# Editing a nanobody against an EFTu-like domain protein

The target is translation elongation factor EFTu-like domain-containing protein.

Target sequence: MDNNKTKIGKITHFFDNILVAVLELTDGSVKIGDTIFIGQEETGFDQKVSSMQVDHQSVDEAKKGDEVGLKVDQAVKKGDIVYKV

Starting nanobody, numbered sequentially along the chain: QVQLQESGGGLVQAGGSLRLSCTTSGFTFSRSAMSWFRQAPGEEREFVGAIYLWLGSTDYADSVKGRFTISRDNAKNTFYLQMNSLKTEDTAVYYCAKGDIYTEGNKEEYLDYWGQGTQVTVSS

In silico complex, binder last:
Amino acid sequence: MDNNKTKIGKITHFFDNILVAVLELTDGSVKIGDTIFIGQEETGFDQKVSSMQVDHQSVDEAKKGDEVGLKVDQAVKKGDIVYKV
Amino acid sequence: QVQLQESGGGLVQAGGSLRLSCTTSGFTFSRSAMSWFRQAPGEEREFVGAIYLWLGSTDYADSVKGRFTISRDNAKNTFYLQMNSLKTEDTAVYYCAKGDIYTEGNKEEYLDYWGQGTQVTVSS
Repeated sequence: MDNNKTKIGKITHFFDNILVAVLELTDGSVKIGDTIFIGQEETGFDQKVSSMQVDHQSVDEAKKGDEVGLKVDQAVKKGDIVYKV
Repeated sequence: QVQLQESGGGLVQAGGSLRLSCTTSGFTFSRSAMSWFRQAPGEEREFVGAIYLWLGSTDYADSVKGRFTISRDNAKNTFYLQMNSLKTEDTAVYYCAKGDIYTEGNKEEYLDYWGQGTQVTVSS
């Protein structure tokens, strides 16, 4: 179903040398093992959440309001919207 | 005032180990990118490794992966370079450098502040 995803936040920065994005959780939460979609429907991609850091510590769940270091499978850009699938 | 001071350099035999320190002040350590670079005589300065302190993530040049490890002590505003299995090719002046929270630490031109360097000499 095309509309089975819920916005959780947006990408605010990307470190391409280590494939880590900064995810600002503006709308929802996310936990290890969730599937997320990053970007626009035609050019974005799905990935499983395998690693997250909040305030330099690994976390199993990040909540609305958190700024998250997120390991990403592919390059992303500032402004990309992130959804929980 | 931002200050960076390297220490721990010296002479070591090939195959040996050495630990460098970079003590910092004048900025919020935990929200910075911190890097090690090195420069051998007659060569360009090259990236060794970085730590993104707010993330806890590290990055290393291919030439040192598996031999060098970066760590930190937030209480002392200090980060370290543990150098194991040293080779004569590791002989250089080693510099620590600082960027802000979003600086890509492998890009020399984006690092705002630099230490004076510490000499590491690896003898055969």

Every structure and binding effect described here is a computed prediction, and nothing has been measured.

## 1. T103I

Would we expect T103I, in the binder's CDR3 loop, to bind less well than the starting design? Yes, weaker binding is expected. Isoleucine replaces a hydroxyl-bearing side chain with a larger hydrocarbon, but neither version can be placed reliably on the target, so contacts cannot explain the result. The starting sequence remains our working design.

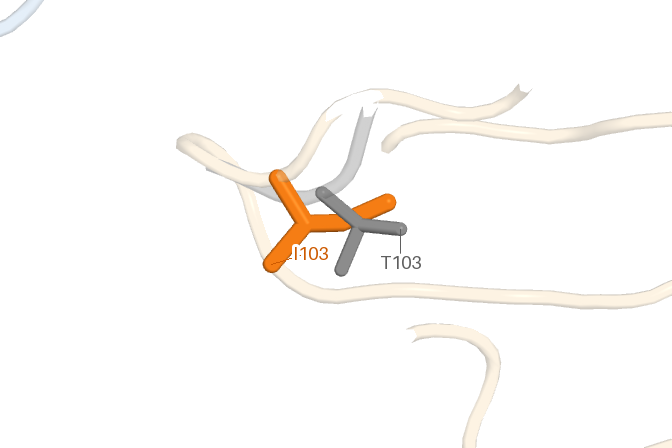
T103I, with no target residue near enough to draw; close-ups show old side chains in gray, new ones in orange and target residues in blue. The close-ups each come from a single predicted structure, whose polar contacts are dashed; some don't hold up in repeat predictions, and the text doesn't count them.

## 2. N106Y

Is N106Y, also in CDR3, likely to harm binding? No, it is predicted to help. The binder now takes up a credible position, with its Tyr106 hydrogen-bonding to target Asp16 and resting against both Asp16 and Asn17. A broad ring with a polar tip plausibly suits this polar loop. N106Y joins the working design.

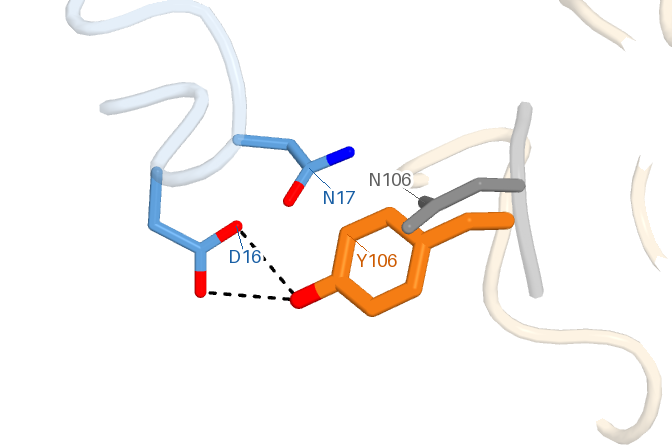
N106Y beside target Asp16 and Asn17.

## 3. G56Y

Does G56Y, in CDR2, give a stronger binder? No, it is predicted to bind about as well. The glycine only grazes target His56, whereas the tyrosine lies against it. An added contact evidently need not bring a gain, and the working design keeps Gly56.

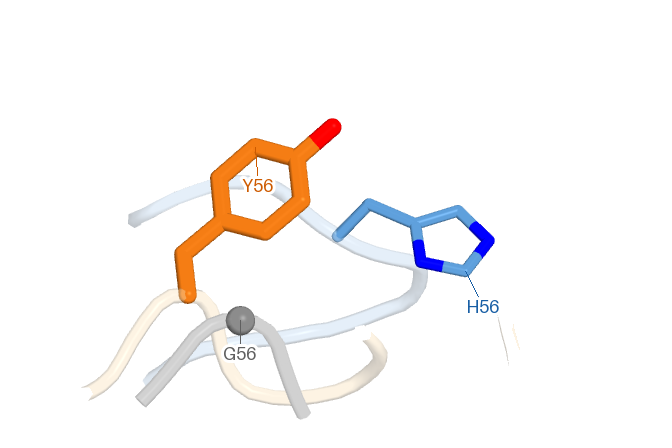
G56Y beside target His56.

## 4. D59Q and E104V

Is D59Q in CDR2, together with E104V in CDR3, worth pursuing? No, predicted binding is far worse. Binder Asp59 hydrogen-bonds to target Asn17 and sits against Asn17 and Ile18, while binder Glu104 lies near the like charge of target Asp16. The variant has no dependable placement. Disturbing Asp59 may cost more than relieving the repulsion gains, but the edits cannot be separated, and we keep neither.

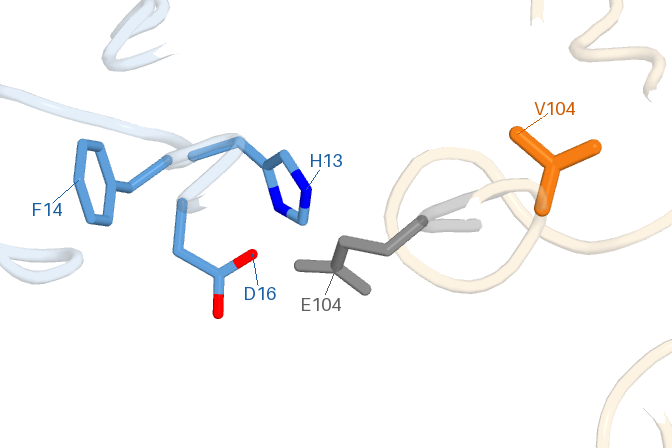
E104V, with the variant laid onto the earlier design's pose, near target His13, Phe14 and Asp16.

## 5. S57G

Can you tell whether S57G, in CDR2, improves or worsens binding? It is predicted to worsen it greatly. The serine only brushes target Ile18, Val20 and Gln53, yet with glycine the binder's position becomes uncertain. Such light contacts hardly explain the loss; perhaps glycine makes the loop too flexible. Ser57 stays.

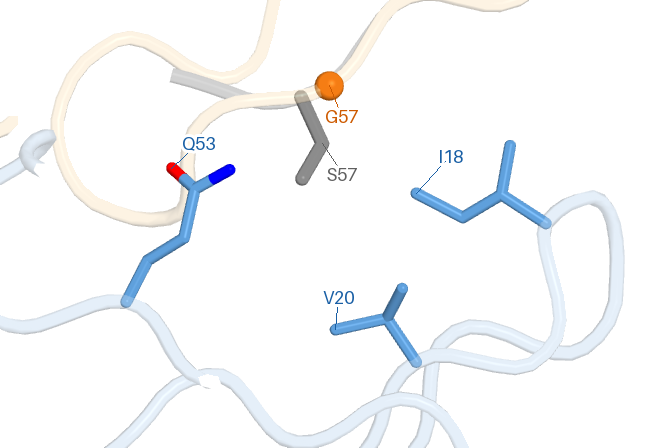
S57G near target Ile18, Val20 and Gln53.

## 6. Y52L and T58V

Would Y52L and T58V, both in CDR2, make the binder better? Probably not; the prediction is far worse. Binder Tyr52 rests on target Phe15 and Ile18, and binder Thr58 just reaches that isoleucine. After the edits, no convincing binding arrangement emerges. Leucine may cover this hydrophobic patch less well than a ring does, although the valine could share the blame. Both are set aside.

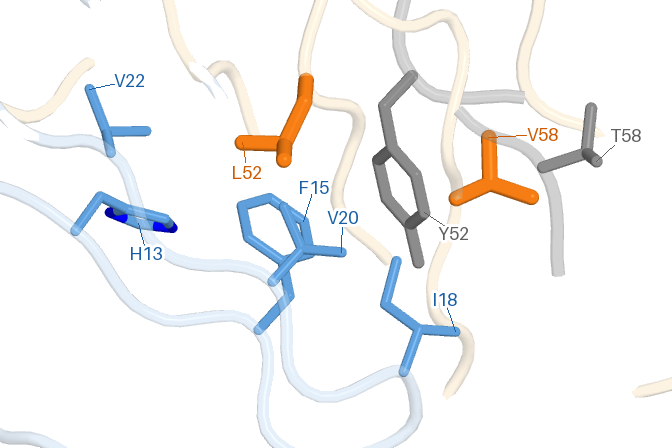
Y52L and T58V with target His13, Phe15, Ile18, Val20 and Val22.

## 7. L53Y and E104D

Would we anticipate weaker binding from L53Y in CDR2 combined with E104D in CDR3? No, we would predict far better binding. Where the leucine merely skims target His56, binder Tyr53 lies against it and hydrogen-bonds to its backbone, while its own backbone bonds to target Gln53. Binder Asp104 settles against target Phe15, whereas the longer glutamate sat near the negative charge of target Asp16.

The neighbours shift too. Binder Arg31 gains a salt bridge to target Asp55, and binder Tyr52 a hydrogen bond to target Asn17. The binder's Trp54 replaces its Leu55 against target Phe15 and gives up a backbone hydrogen bond to target His56. The gain may reflect this wider reseating, so neither edit takes sole credit. Both enter the working design.

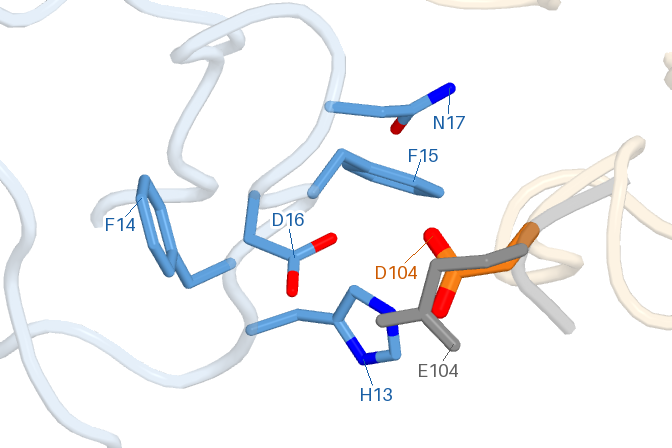
E104D with target His13, Phe14, Phe15, Asp16 and Asn17.

## 8. Y53G

Is Y53G likely to be harmful? Yes, a large loss of binding is predicted. Glycine preserves the backbone bond to target Gln53 but loses the tyrosine's hold on target His56. Binder Arg31 picks up contacts with that histidine, while binder Trp54 parts from target Val68. This single edit suggests that the tyrosine side chain itself matters, and we retain it.

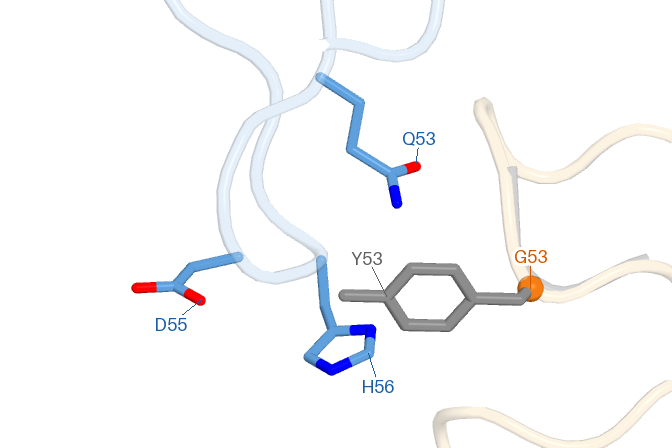
Y53G near target Gln53, Asp55 and His56.

## 9. I101E

Is the I101E variant, edited in CDR3, a stronger binder? Yes, it is computed to be stronger. The isoleucine has only glancing contact with target Phe15 and Glu67, and the glutamate only with Phe15, so contacts do not explain the gain. A charged group may simply suit a position with little to bury. I101E is carried forward.

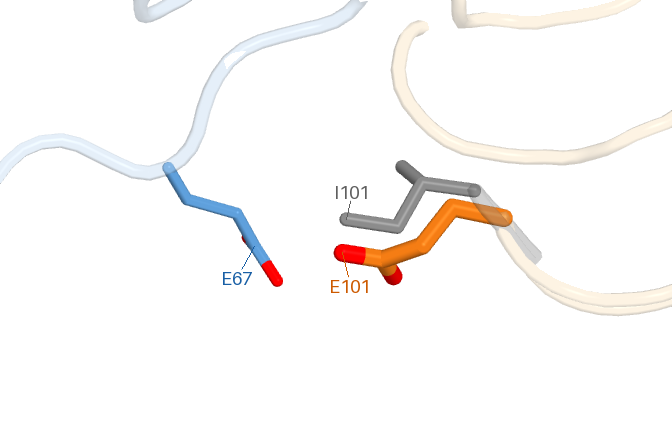
I101E near target Glu67.

## 10. Y106L

Is Y106L worth pursuing for binding? No, it is modelled to bind worse. Leucine still leans on target Asn17, but it has no hydroxyl to offer target Asp16, and that hydrogen bond disappears. Bulk alone seems insufficient at this loop, so the working design keeps Tyr106.

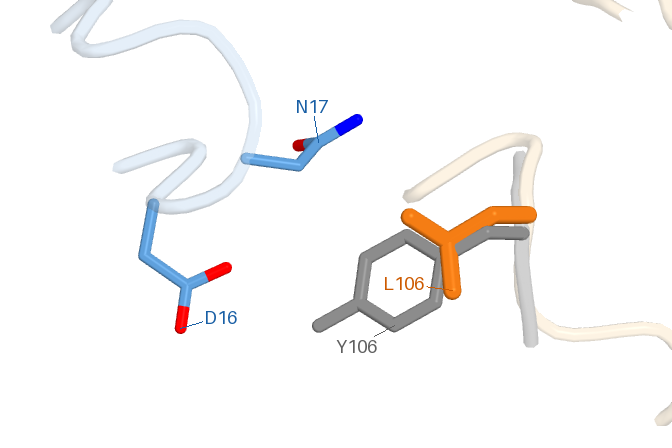
Y106L beside target Asp16 and Asn17.

## 11. Y53S and D59A

Does pairing Y53S with D59A improve or worsen binding? The prediction is much worse. Binder Ser53 makes a backbone hydrogen bond to target His56, but the ring's packing and the bond to target Gln53 are gone. Binder Ala59 loses the hydrogen bond to target Asn17 and scarcely reaches Asn17 or Ile18.

Binder Arg31 and Trp54 move against target His56, and binder Asp104 against target Phe15, while the tryptophan leaves target Val68. Both shortened side chains plausibly contribute to the loss, and neither is kept.

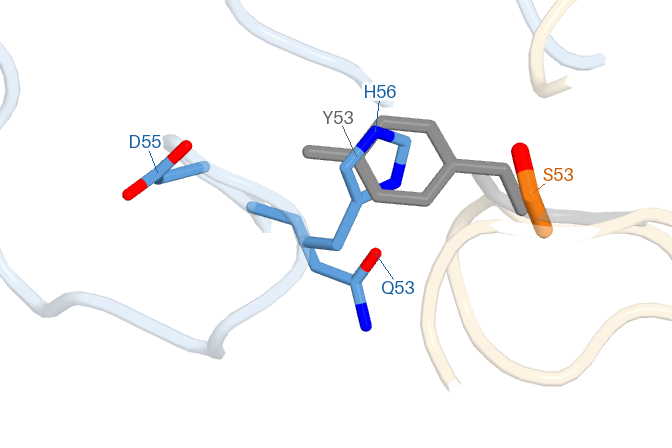
Y53S near target Gln53, Asp55 and His56.

## 12. Y53A and Y106D

Would Y53A with Y106D make a better binder? Probably not; computed binding falls sharply. Alanine, like serine, offers only a backbone bond to target His56. Binder Asp106 hardly meets target Asn17 and loses the bond to target Asp16, whose charge may repel it.

Binder Arg31, Trp54 and Glu101 gain contacts with target His56, but the tryptophan loses target Val68, and binder Asp59 no longer nestles against target Asn17 and Ile18. Either edit could drive the loss, and both are dropped.

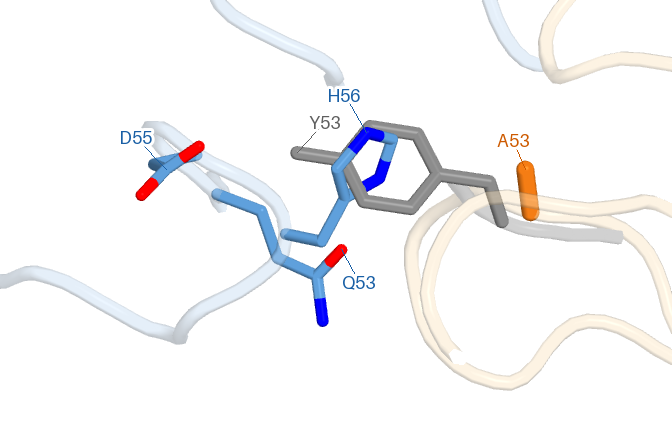
Y53A near target Gln53, Asp55 and His56.

## 13. L55M and T58V

Would we expect the CDR2 edits L55M and T58V to weaken binding? Yes, weaker binding is expected. Binder Leu55 sits among Val20, Met52, Gln53, Gly69, Leu70 and Lys71 on the target's strands. Methionine keeps most of this, including a backbone bond to Gln53, but trades target Lys71 for Ser51. Binder Val58 loses the threonine's faint contact with target Ile18. Branched leucine may fit better, though neither edit is tested alone. The working design is unchanged.

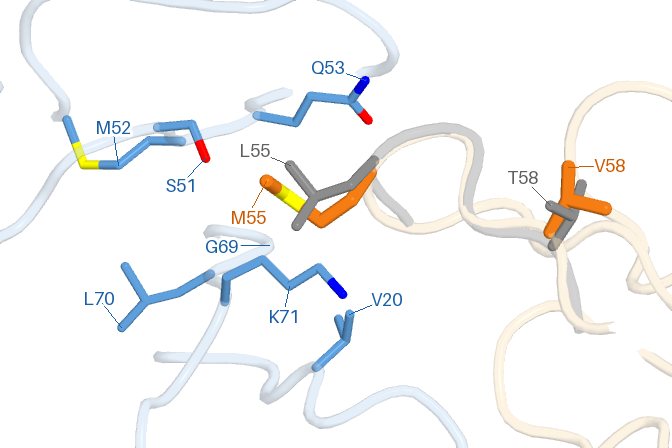
L55M and T58V with target Val20, Ser51, Met52, Gln53, Gly69, Leu70 and Lys71.

## 14. Y53W and E101D

Are Y53W and E101D together likely to hurt binding? Yes, the predicted harm is large. Tryptophan still lies against target His56 but lacks the tyrosine's hydrogen bonds to that residue and to target Gln53. Binder Asp101 loses the slight contact with target Phe15, while binder Arg31 gains a salt bridge to target Glu67. An aromatic ring alone may not suffice at position 53, although E101D could also contribute. We take neither edit.

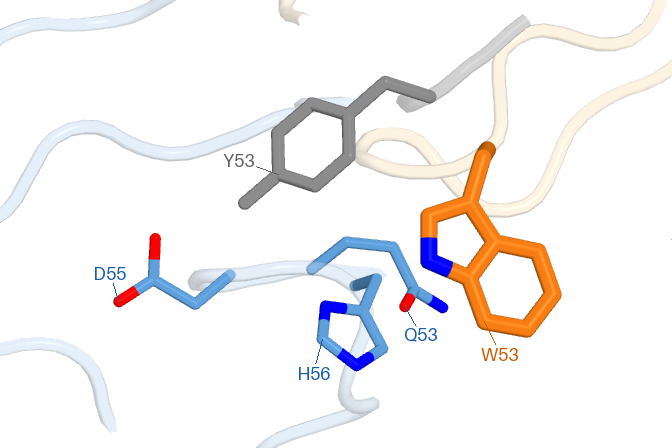
Y53W near target Gln53, Asp55 and His56.

## 15. Y110G

Does Y110G, in CDR3, give a stronger binder? No, modelled binding is about the same. Neither residue makes lasting contact with the target, which may be why losing a whole ring matters so little. Binder Arg31 comes to rest on target His56 without evident benefit. The working design retains Tyr110.

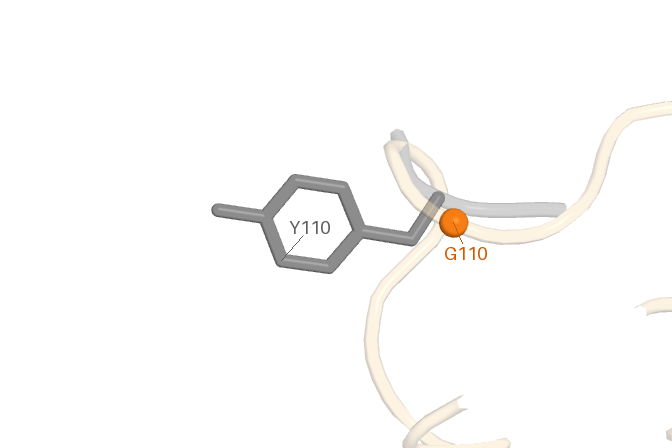
Y110G, with no target residue near enough to draw.

## 16. S30M and L55W

Is S30M in CDR1, together with L55W in CDR2, worth pursuing? No, it is predicted to bind far worse. Binder Met30 presses on target His56, which the serine only grazed. Binder Trp55 keeps the leucine's partners and adds target Ser51.

Nearby, however, binder Tyr53 loses its backbone bond to target Gln53, binder Trp54 trades target Val68 for Val20, and binder Asp59 slips off target Ile18. The bulky tryptophan may displace the loop, though the methionine's part is unresolved. Neither edit is kept.

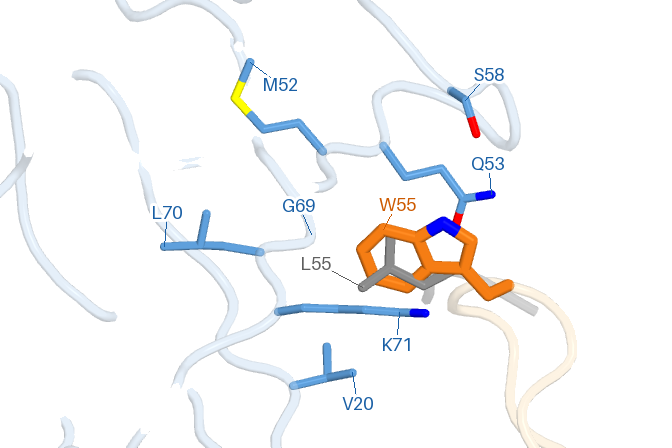
L55W with target Val20, Met52, Gln53, Ser58, Gly69, Leu70 and Lys71.

## What does this target want from a binder?

The best design overall carries L53Y, I101E, E104D and N106Y. It is predicted to bind far better than the starting nanobody, with moderate confidence in the modelled interface.

Final sequence: QVQLQESGGGLVQAGGSLRLSCTTSGFTFSRSAMSWFRQAPGEEREFVGAIYYWLGSTDYADSVKGRFTISRDNAKNTFYLQMNSLKTEDTAVYYCAKGDEYTDGYKEEYLDYWGQGTQVTVSS

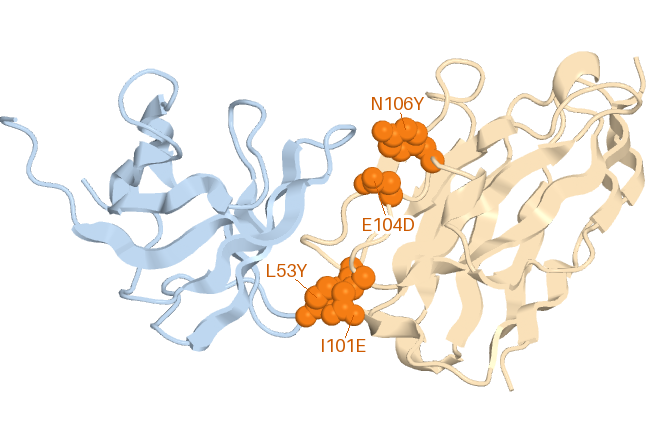
The whole final complex, with the target pale blue, the binder pale orange and side chains that differ from the start as orange spheres.

The predictions favor a CDR2 that lays aromatic and aliphatic side chains across the target's strands. Binder Tyr52 covers target Phe15 and Ile18, and binder Trp54 spans target Phe15, Val22 and Glu67 through Gly69. Position 55 appears to suit a medium-sized, branched leucine.

Around this core, they favor side chains that combine packing with hydrogen bonding: binder Tyr53 at target His56, binder Asp59 at target Asn17, and binder Tyr106 at target Asp16 and Asn17. Binder Tyr102, never edited, engages target His13 and Glu67. The binder's Ser57 and Glu101 are also preferred, for less clear reasons. Its Asp104 ends up near the like charge of target Asp16, so its own value remains uncertain.

The predictions argue against shrinking binder Tyr53, removing the hydrogen-bonding group at 106 or putting glycine at 57. Less certainly, because the edits come in pairs, they discourage replacing binder Tyr52 or Asp59 and enlarging Leu55. They favor preserving the fit of the whole loop over simply adding contacts.